Antibody Fv variants against ribosomal protein eS24

The target was small ribosomal subunit protein eS24 from the Asgard group: MKIKVVEKKTNVLLDRLEVSFIVESEKETPKRLEVRSKLAALINYDENLVIIKGIHQETGNRKSKGMAHAYKTVDNLKHVEPEYLIKRNTPKAPKEKE

The starting Fv, numbered sequentially along each chain, was: VH: QVQLQESGPGLVKPSETLSLTCTVSGFSIKGDKWHWVRQAPGKGLEWLGVIDYLGAEEYNTPFTSRLTISVDTSKNQFSLKLSSVTAADTAVYYCARNNPKKGPHWGQGTLVTVSS VL: EIVLTQSPDFQSVTPKEKVTITCRASQSVDNKLHWYQQKPDQSPKLLIKHVSTLESGIPSRFSGSGSGTDFTLTINSLEAEDAATYYCQQDYAGSITFGQGTKLEIK

Co-folded model of the target and the binder:
């Protein structure tokens, strides 16, 4: 999986960074949490401060366009982002197998 | 000790592609972010872009259409290609490592002149 | 997008005097502001990271301060070897910008 940051804009009103990116995957559709982790590392943010808003695959070329939001604090992230996006960007705790 | 060494042609003709390689020694290229920065004669420092060892990349906006940075982990190298060069691309080109814990390391720089 | 503006562009200074160089960011860069020294025909050398943290091996006459958008590099008791061009640099969110540079000369 290869990620290319295309554009970054600071939203001063919401105190967040807005990142446009392209992701290419040779084998399978990019997984949200994997993209989140790799993008966070590239932009120097802790992954718990990064929300992947959406990833939209372009037909026929294995490229996906995405948008992400990055915050300075978890409190601001939780105040601004809708709960369903927070949930989609939260790893599930492992459950014991039985 | 980490050492970075730029290499490539010192003279490039207008409209051609400027190609440079940074060889990293004394340290693995894995785990860090690798930058290209340039400085035109008598001018300030200009960031060109960054790549990590997995190929994640970002370019400075004026260069997004002309610049490609790549990494070759097997050779412990990363490289720069800048297409369609003009005299404005004449500069000293630096490769650099940015590591939050260990601090930055810069290459010596190599002058590339764009001239007929 | 983030512009760093340094002041002054040039300063000629007598040894042992105090020098102050300022750097203003077009938007907050938190503590992601660093200072470099560059002597002629040399690579840039990191002096101060994260506003005020002195890099290992850098003389204590160098110090940095500031927050948000306004930052200062101070050289107490300037030495002849401090003749150089000084740059502020930000790396907020992974991309890099440099200030235009401040050239110091020693009389």
């Amino acid at each position: 999986m290869k990620i290319k940051v295309v554009e970054k804009k600071t939203n001063v009103l919401l105190d967040r960074l807005e990142v446009s990116f392209i992701v290419e995957s040779e084998k399978e559709t990019p997984k949200r949490l994997e993209v989140r982790s790799k993008l966070a590392a590239l932009i120097n943010y802790d992954e718990n401060l990064v929300i992947i808003k959406g990833i939209h695959q372009e037909t026929g070329n294995r490229k996906s366009k995405g948008m992400a939001h990055a915050y300075k604090t978890v409190d601001n992230l939780k105040h601004v982002e809708p709960e369903y996006l927070i949930k989609r960007n939260t790893p599930k705790a492992p459950k014991e197998k039985e | 000790q980490v050492q970075l060494q730029e290499s490539g042609p010192g003279l490039v003709k207008p409209s051609e592609t400027l190609s440079l390689t940074c060889t990293v020694s004394g340290f693995s290229i894995k785990g860090d972010k690798w930058h290209w920065v340039r400085q035109a004669p008598g001018k300030g420092l200009e960031w060109l872009g960054v790549i990590d060892y997995l190929g994640a990349e970002e370019y400075n906006t004026p260069f997004t259409s002309r610049l490609t940075i790549s990494v070759d982990t097997s050779k412990n190298q990363f490289s720069l290609k800048l297409s369609s060069v003009t005299a404005a691309d004449t500069a000293v080109y630096y490769c650099a490592r940015n590591n939050p814990k260990k601090g930055p390391h810069w290459g010596q720089g190599t002058l590339v002149t764009v001239s007929s | 997008e983030i512009v760093l503006t340094q002041s002054p562009d040039f300063q000629s200074v007598t040894p042992k005097e105090k020098v102050t160089i300022t750097c203003r960011a077009s938007q907050s860069v938190d503590n992601k502001l660093h200072w470099y020294q560059q002597k002629p025909d040399q690579s840039p050398k990191l002096l101060i990271k994260h506003v005020s943290t002195l890099e290992s091996g850098i003389p204590s006459r160098f110090s940095g301060s500031g927050s948000g958008t306004d930052f200062t590099l101070t050289i107490n008791s300037l030495e002849a070897e401090d003749a150089a061009t000084y740059y502020c640099q930000q790396d907020y969110a992974g991309s890099i910008t440099f200030g235009q540079g401040t050239k110091l000369e020693i009389k």

All structures and binding outcomes below were predicted from modeled interfaces, and none was measured.

The first design combined heavy-chain G55K with light-chain D30G and was a far poorer predicted binder than the starting Fv, which remained the parent sequence. Heavy-chain G55, in CDR-H2, had grazed target K2 and I3, while light-chain D30, in CDR-L1, had formed a salt bridge with target K72. The variant could not be placed reliably on the target. Adding a positive charge near one lysine and removing a negative charge from another could both have hurt.

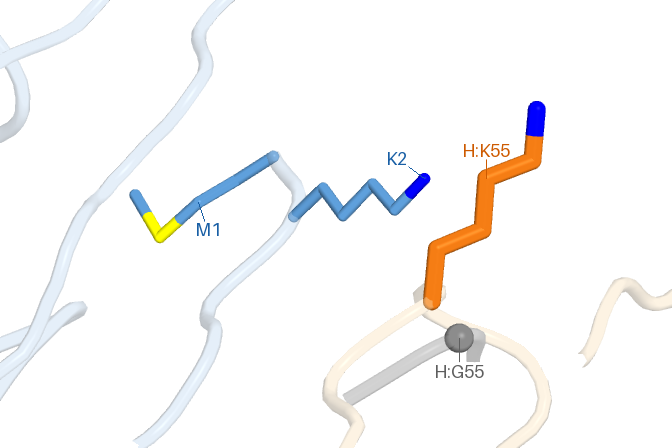
Heavy-chain G55K with target M1 and K2, showing the old side chain in gray, the new one in orange and target residues in blue. Dashes in these pictures mark polar contacts in a single prediction; only those that persist from model to model count as bonds in the text.

Heavy-chain D52T was predicted to boost binding greatly and entered the parent sequence. The aspartate in CDR-H2 had made no consistent contact, whereas threonine packed against target L42. Heavy-chain G55 also gained a backbone hydrogen bond with target I3, although heavy-chain K33 lost its bond to the backbone of target A41. A small, neutral side chain with a methyl group probably suited the leucine better than a carboxylate did.

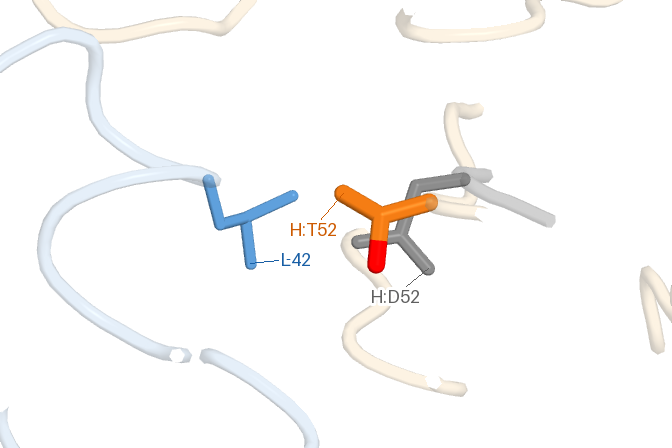
Heavy-chain D52T beside target L42.

Heavy-chain A56F with light-chain A93E was computed to be strongly unfavorable. In the parent sequence, heavy-chain A56 rested on target L42, and light-chain A93, in CDR-L3, made a backbone hydrogen bond to target K8 and touched target L17. Modeling gave no trustworthy complex for the variant. Either larger side chain may have crowded the interface, and neither was kept.

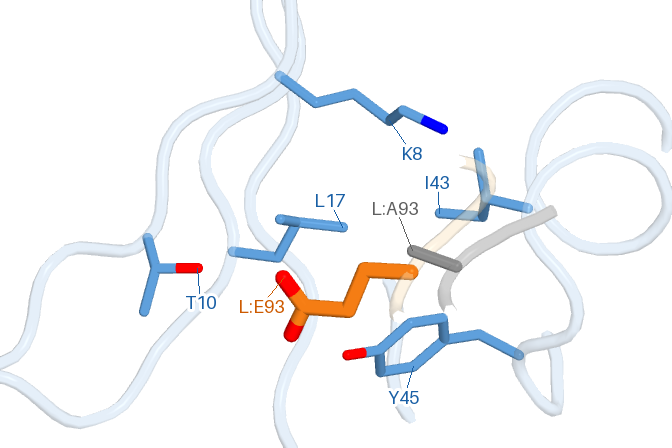
Light-chain A93E, overlaid on the parent's pose, with target K8, T10, L17, I43 and Y45.

Pairing heavy-chain A56E with heavy-chain E58R was predicted to diminish binding sharply. No dependable binding orientation emerged, but the old contacts suggested two liabilities. Glutamate would have put a charge against hydrophobic target L42, and arginine replaced a residue that lay against target V5 and formed a salt bridge with target K8. The parent sequence was unchanged.

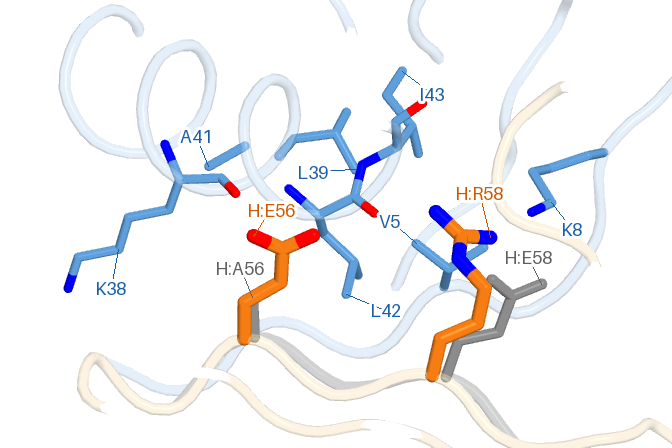
Heavy-chain A56E and E58R, overlaid on the parent's pose, with target V5, K8, K38, L39, A41, L42 and I43.

Heavy-chain G55E gave a better predicted binder and was carried forward. The position kept its backbone hydrogen bond with target I3 and now had a side chain to lay against target K2, while heavy-chain E57 gave up its salt bridge to that lysine. An acidic residue plausibly suited this positively charged spot, which would also fit the poor result of the design containing G55K.

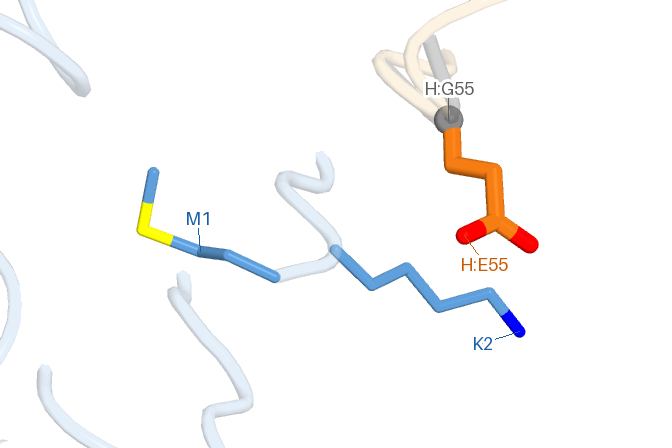
Heavy-chain G55E near target M1 and K2.

In CDR-H1, heavy-chain K33Y was computed to be highly unfavorable and was dropped. The lysine had packed against target L42 and hydrogen-bonded both to its backbone and to target N44. Tyrosine engaged only target A41, through packing and a hydrogen bond to its backbone. The rigid ring apparently could not stand in for a flexible chain whose amino group served several partners at once.

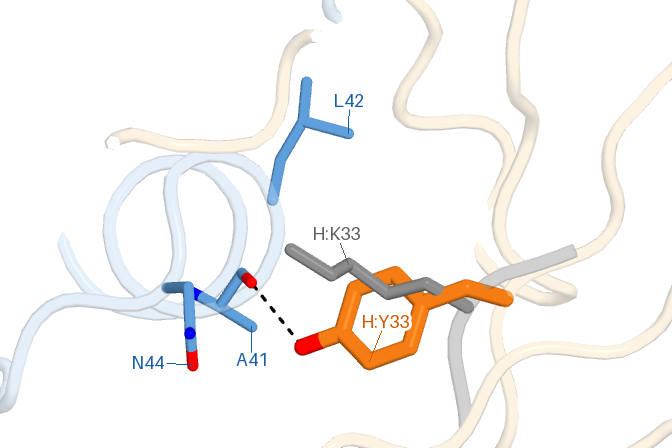
Heavy-chain K33Y with target A41, L42 and N44.

A design carrying heavy-chain A56V and E57R was a poorer predicted binder and was set aside. Valine reached target I3 and K38 as well as L42. Arginine preserved the backbone hydrogen bonds with target I3 and V5 but brought a positive charge close to target K2. Around target L42, heavy-chain V50 gained a contact, while heavy-chain T52 lost its packing and heavy-chain K33 its hydrogen bond. Charge repulsion may have outweighed the broader valine contact.

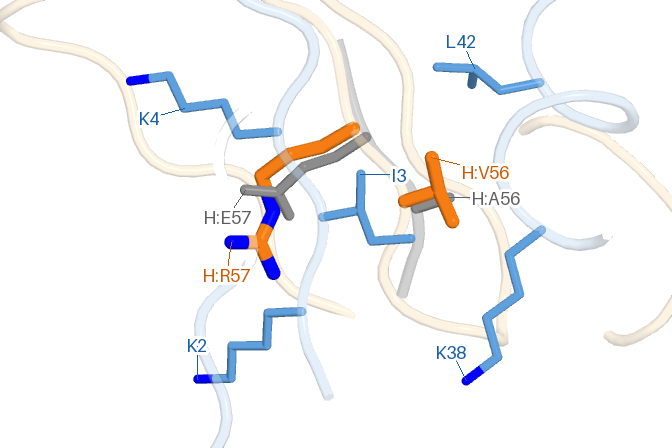
Heavy-chain A56V and E57R with target K2, I3, K4, K38 and L42.

Heavy-chain A56V, this time with light-chain Y92L, was predicted to boost binding, and both joined the parent sequence. Valine again spanned target I3, K38 and L42. Light-chain position 92 only exchanged glancing contacts with target Y45 and K72 for others with target I43 and N44. On the heavy chain, K33 regained its bond to target A41, and V50 and E58 picked up packing against target L42 and K8, respectively. Valine seemed the likelier contributor, though it was never tested alone, and the comparison pointed to E57R as the previous design's liability.

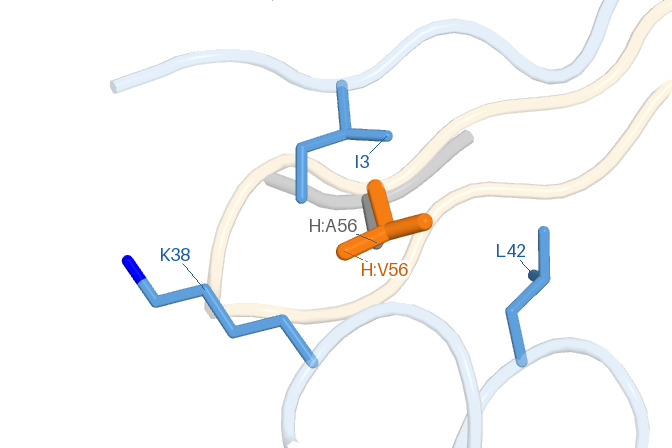
Heavy-chain A56V among target I3, K38 and L42.

Heavy-chain L54D left predicted binding essentially unchanged and was not adopted. Leucine and aspartate both lay against target K38 from this CDR-H2 position. The new negative charge formed no salt bridge with the lysine, which may explain why it brought no advantage.

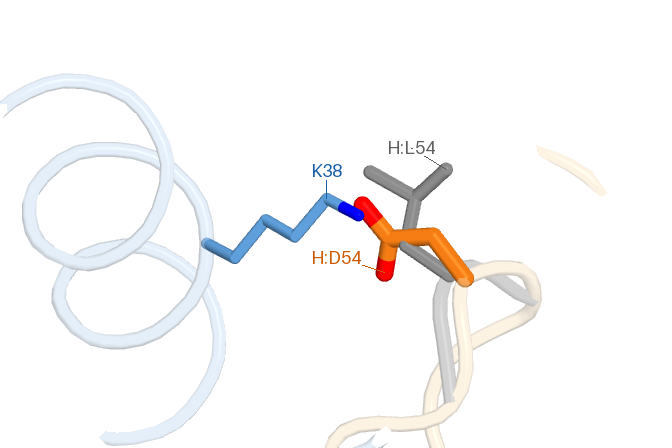
Heavy-chain L54D beside target K38.

Together, heavy-chain G31N and light-chain A93G were computed to be unfavorable, so the parent sequence stood. Heavy-chain position 31, in CDR-H1, had no lasting target contact with either residue. Light-chain G93 retained the backbone hydrogen bond to target K8, but both it and heavy-chain E58 stopped packing against that lysine. Removing the alanine methyl group may have loosened CDR-L3, although an effect of G31N could not be excluded.

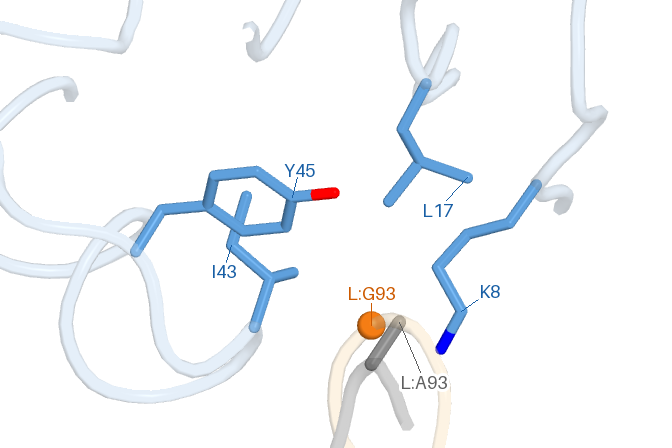
Light-chain A93G with target K8, L17, I43 and Y45.

Heavy-chain L54E and N98L produced a better predicted binder, which became the parent sequence. Glutamate leaned on target K38 as leucine had, and heavy-chain position 98, in CDR-H3, made no stable contact before or after. Light-chain A93 gained packing against target L17. However, hydrogen bonds from heavy-chain K33 to target A41 and from light-chain Q27 to target T10 disappeared, as did the packing of heavy-chain E58 against target K8. These contacts did not explain the gain, and neither substitution could be credited alone.

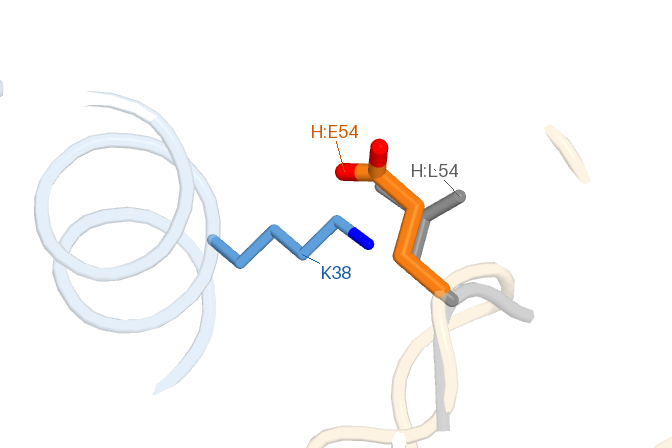
Heavy-chain L54E next to target K38.

Light-chain D30M with light-chain A93Q was computed to be about neutral and was not retained. Methionine replaced the salt bridge to target K72 with simple packing. Glutamine kept the backbone bond to target K8 and the contact with target L17, and both it and light-chain Q27 hydrogen-bonded to target T10. Heavy-chain V50 lost contact with target L42. The gains and losses may have canceled.

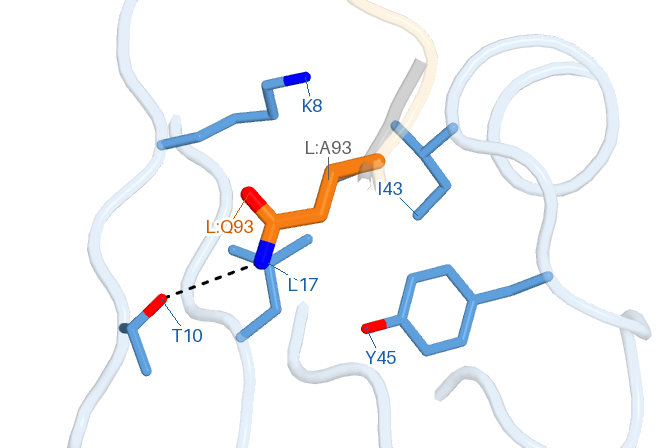
Light-chain A93Q with target K8, T10, L17, I43 and Y45.

With heavy-chain E58D, predicted binding stayed about level, and the parent sequence kept its glutamate. Aspartate maintained the salt bridge to target K8 and the contact with target V5, and also touched target L42. Meanwhile, heavy-chain V50 and E57 lost their packing against target L42 and K4, respectively. The negative charge appeared to matter more than side-chain length.

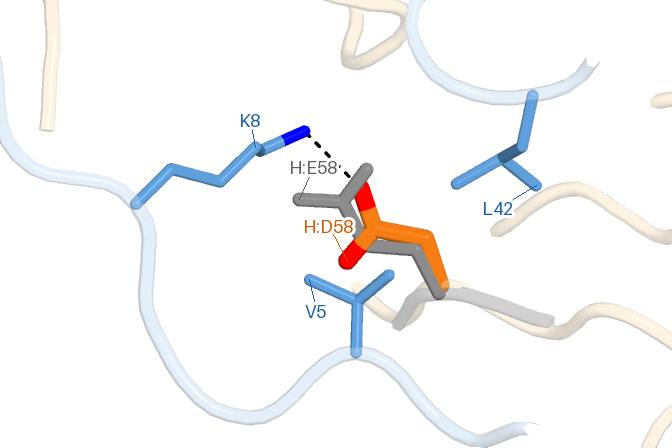
Heavy-chain E58D with target V5, K8 and L42.

Light-chain G94Y was predicted to diminish binding and was discarded. This CDR-L3 glycine had only skimmed target K8, L42, I43 and N44, whereas tyrosine packed against the last two and hydrogen-bonded to N44. In exchange, heavy-chain K33 lost its bond to the backbone of target L42, light-chain D91 lost its backbone bond to target N44, and heavy-chain E57 came off target K4. The ring probably made room for itself at the expense of existing interactions.

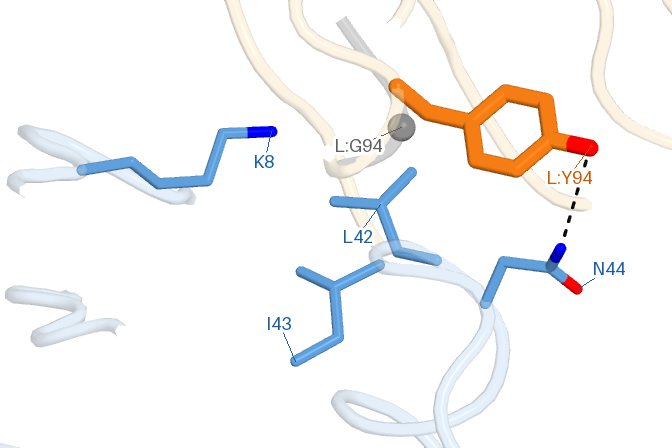
Light-chain G94Y with target K8, L42, I43 and N44.

Heavy-chain T52Q with light-chain D30T made a much poorer predicted binder, and neither was kept. Glutamine still contacted target L42 and added a hydrogen bond to the backbone of target K38, but light-chain T30 scarcely reached target K72, and the salt bridge was gone. Heavy-chain V50 also lost target L42, and light-chain D91 and A93 lost target N44 and L17, respectively. Because the D30M design had given up the same salt bridge without a net penalty, suspicion fell on the longer glutamine, though its effect was not isolated.

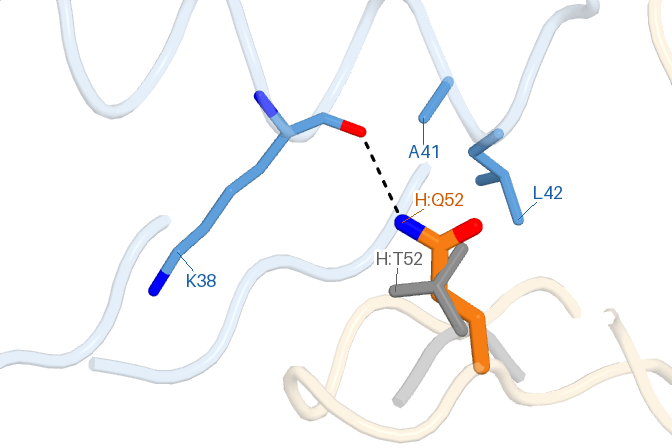
Heavy-chain T52Q with target K38, A41 and L42.

The best design overall carried heavy-chain D52T, L54E, G55E, A56V and N98L with light-chain Y92L. It was a far better predicted binder than the starting Fv, with a confidently modeled interface. Its sequence was: VH: QVQLQESGPGLVKPSETLSLTCTVSGFSIKGDKWHWVRQAPGKGLEWLGVITYEEVEEYNTPFTSRLTISVDTSKNQFSLKLSSVTAADTAVYYCARLNPKKGPHWGQGTLVTVSS VL: EIVLTQSPDFQSVTPKEKVTITCRASQSVDNKLHWYQQKPDQSPKLLIKHVSTLESGIPSRFSGSGSGTDFTLTINSLEAEDAATYYCQQDLAGSITFGQGTKLEIK

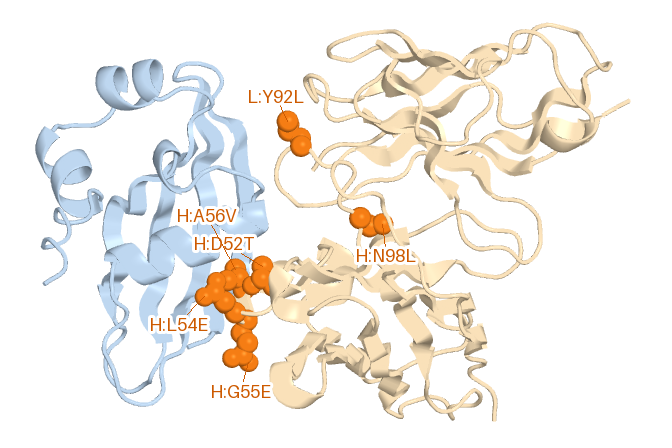
The whole final complex, with the target in pale blue, the Fv in pale orange and side chains that differ from the start as orange spheres.

Overall, the predictions favored a binder whose CDR-H2 paired with a target strand, through backbone hydrogen bonds from heavy-chain E55 to target I3 and from heavy-chain E57 to target I3 and V5. They favored compact, uncharged side chains over the helical target residue L42, supplied by heavy-chain V50, T52 and V56, along with a lysine at heavy-chain position 33 to bond with target L42 and N44.

Around that center, the preferred designs met target lysines with acidic residues. Heavy-chain E55 lay against target K2, and either glutamate or aspartate at heavy-chain position 58 paired with target K8. Evidence that charge was needed was weaker for heavy-chain E54 at target K38 and light-chain D30 at target K72. In CDR-L3, the models accepted alanine or glutamine at light-chain position 93 and preferred glycine to tyrosine at position 94. Heavy-chain Y59 and light-chain D91 and S95 also contacted the target but were never varied.

The predictions argued against aspartate at heavy-chain position 52 and tyrosine at heavy-chain position 33. Less directly, from paired substitutions, they argued against positive charges at heavy-chain positions 55, 57 and 58, large or charged side chains at heavy-chain positions 52 and 56, and glycine at light-chain position 93.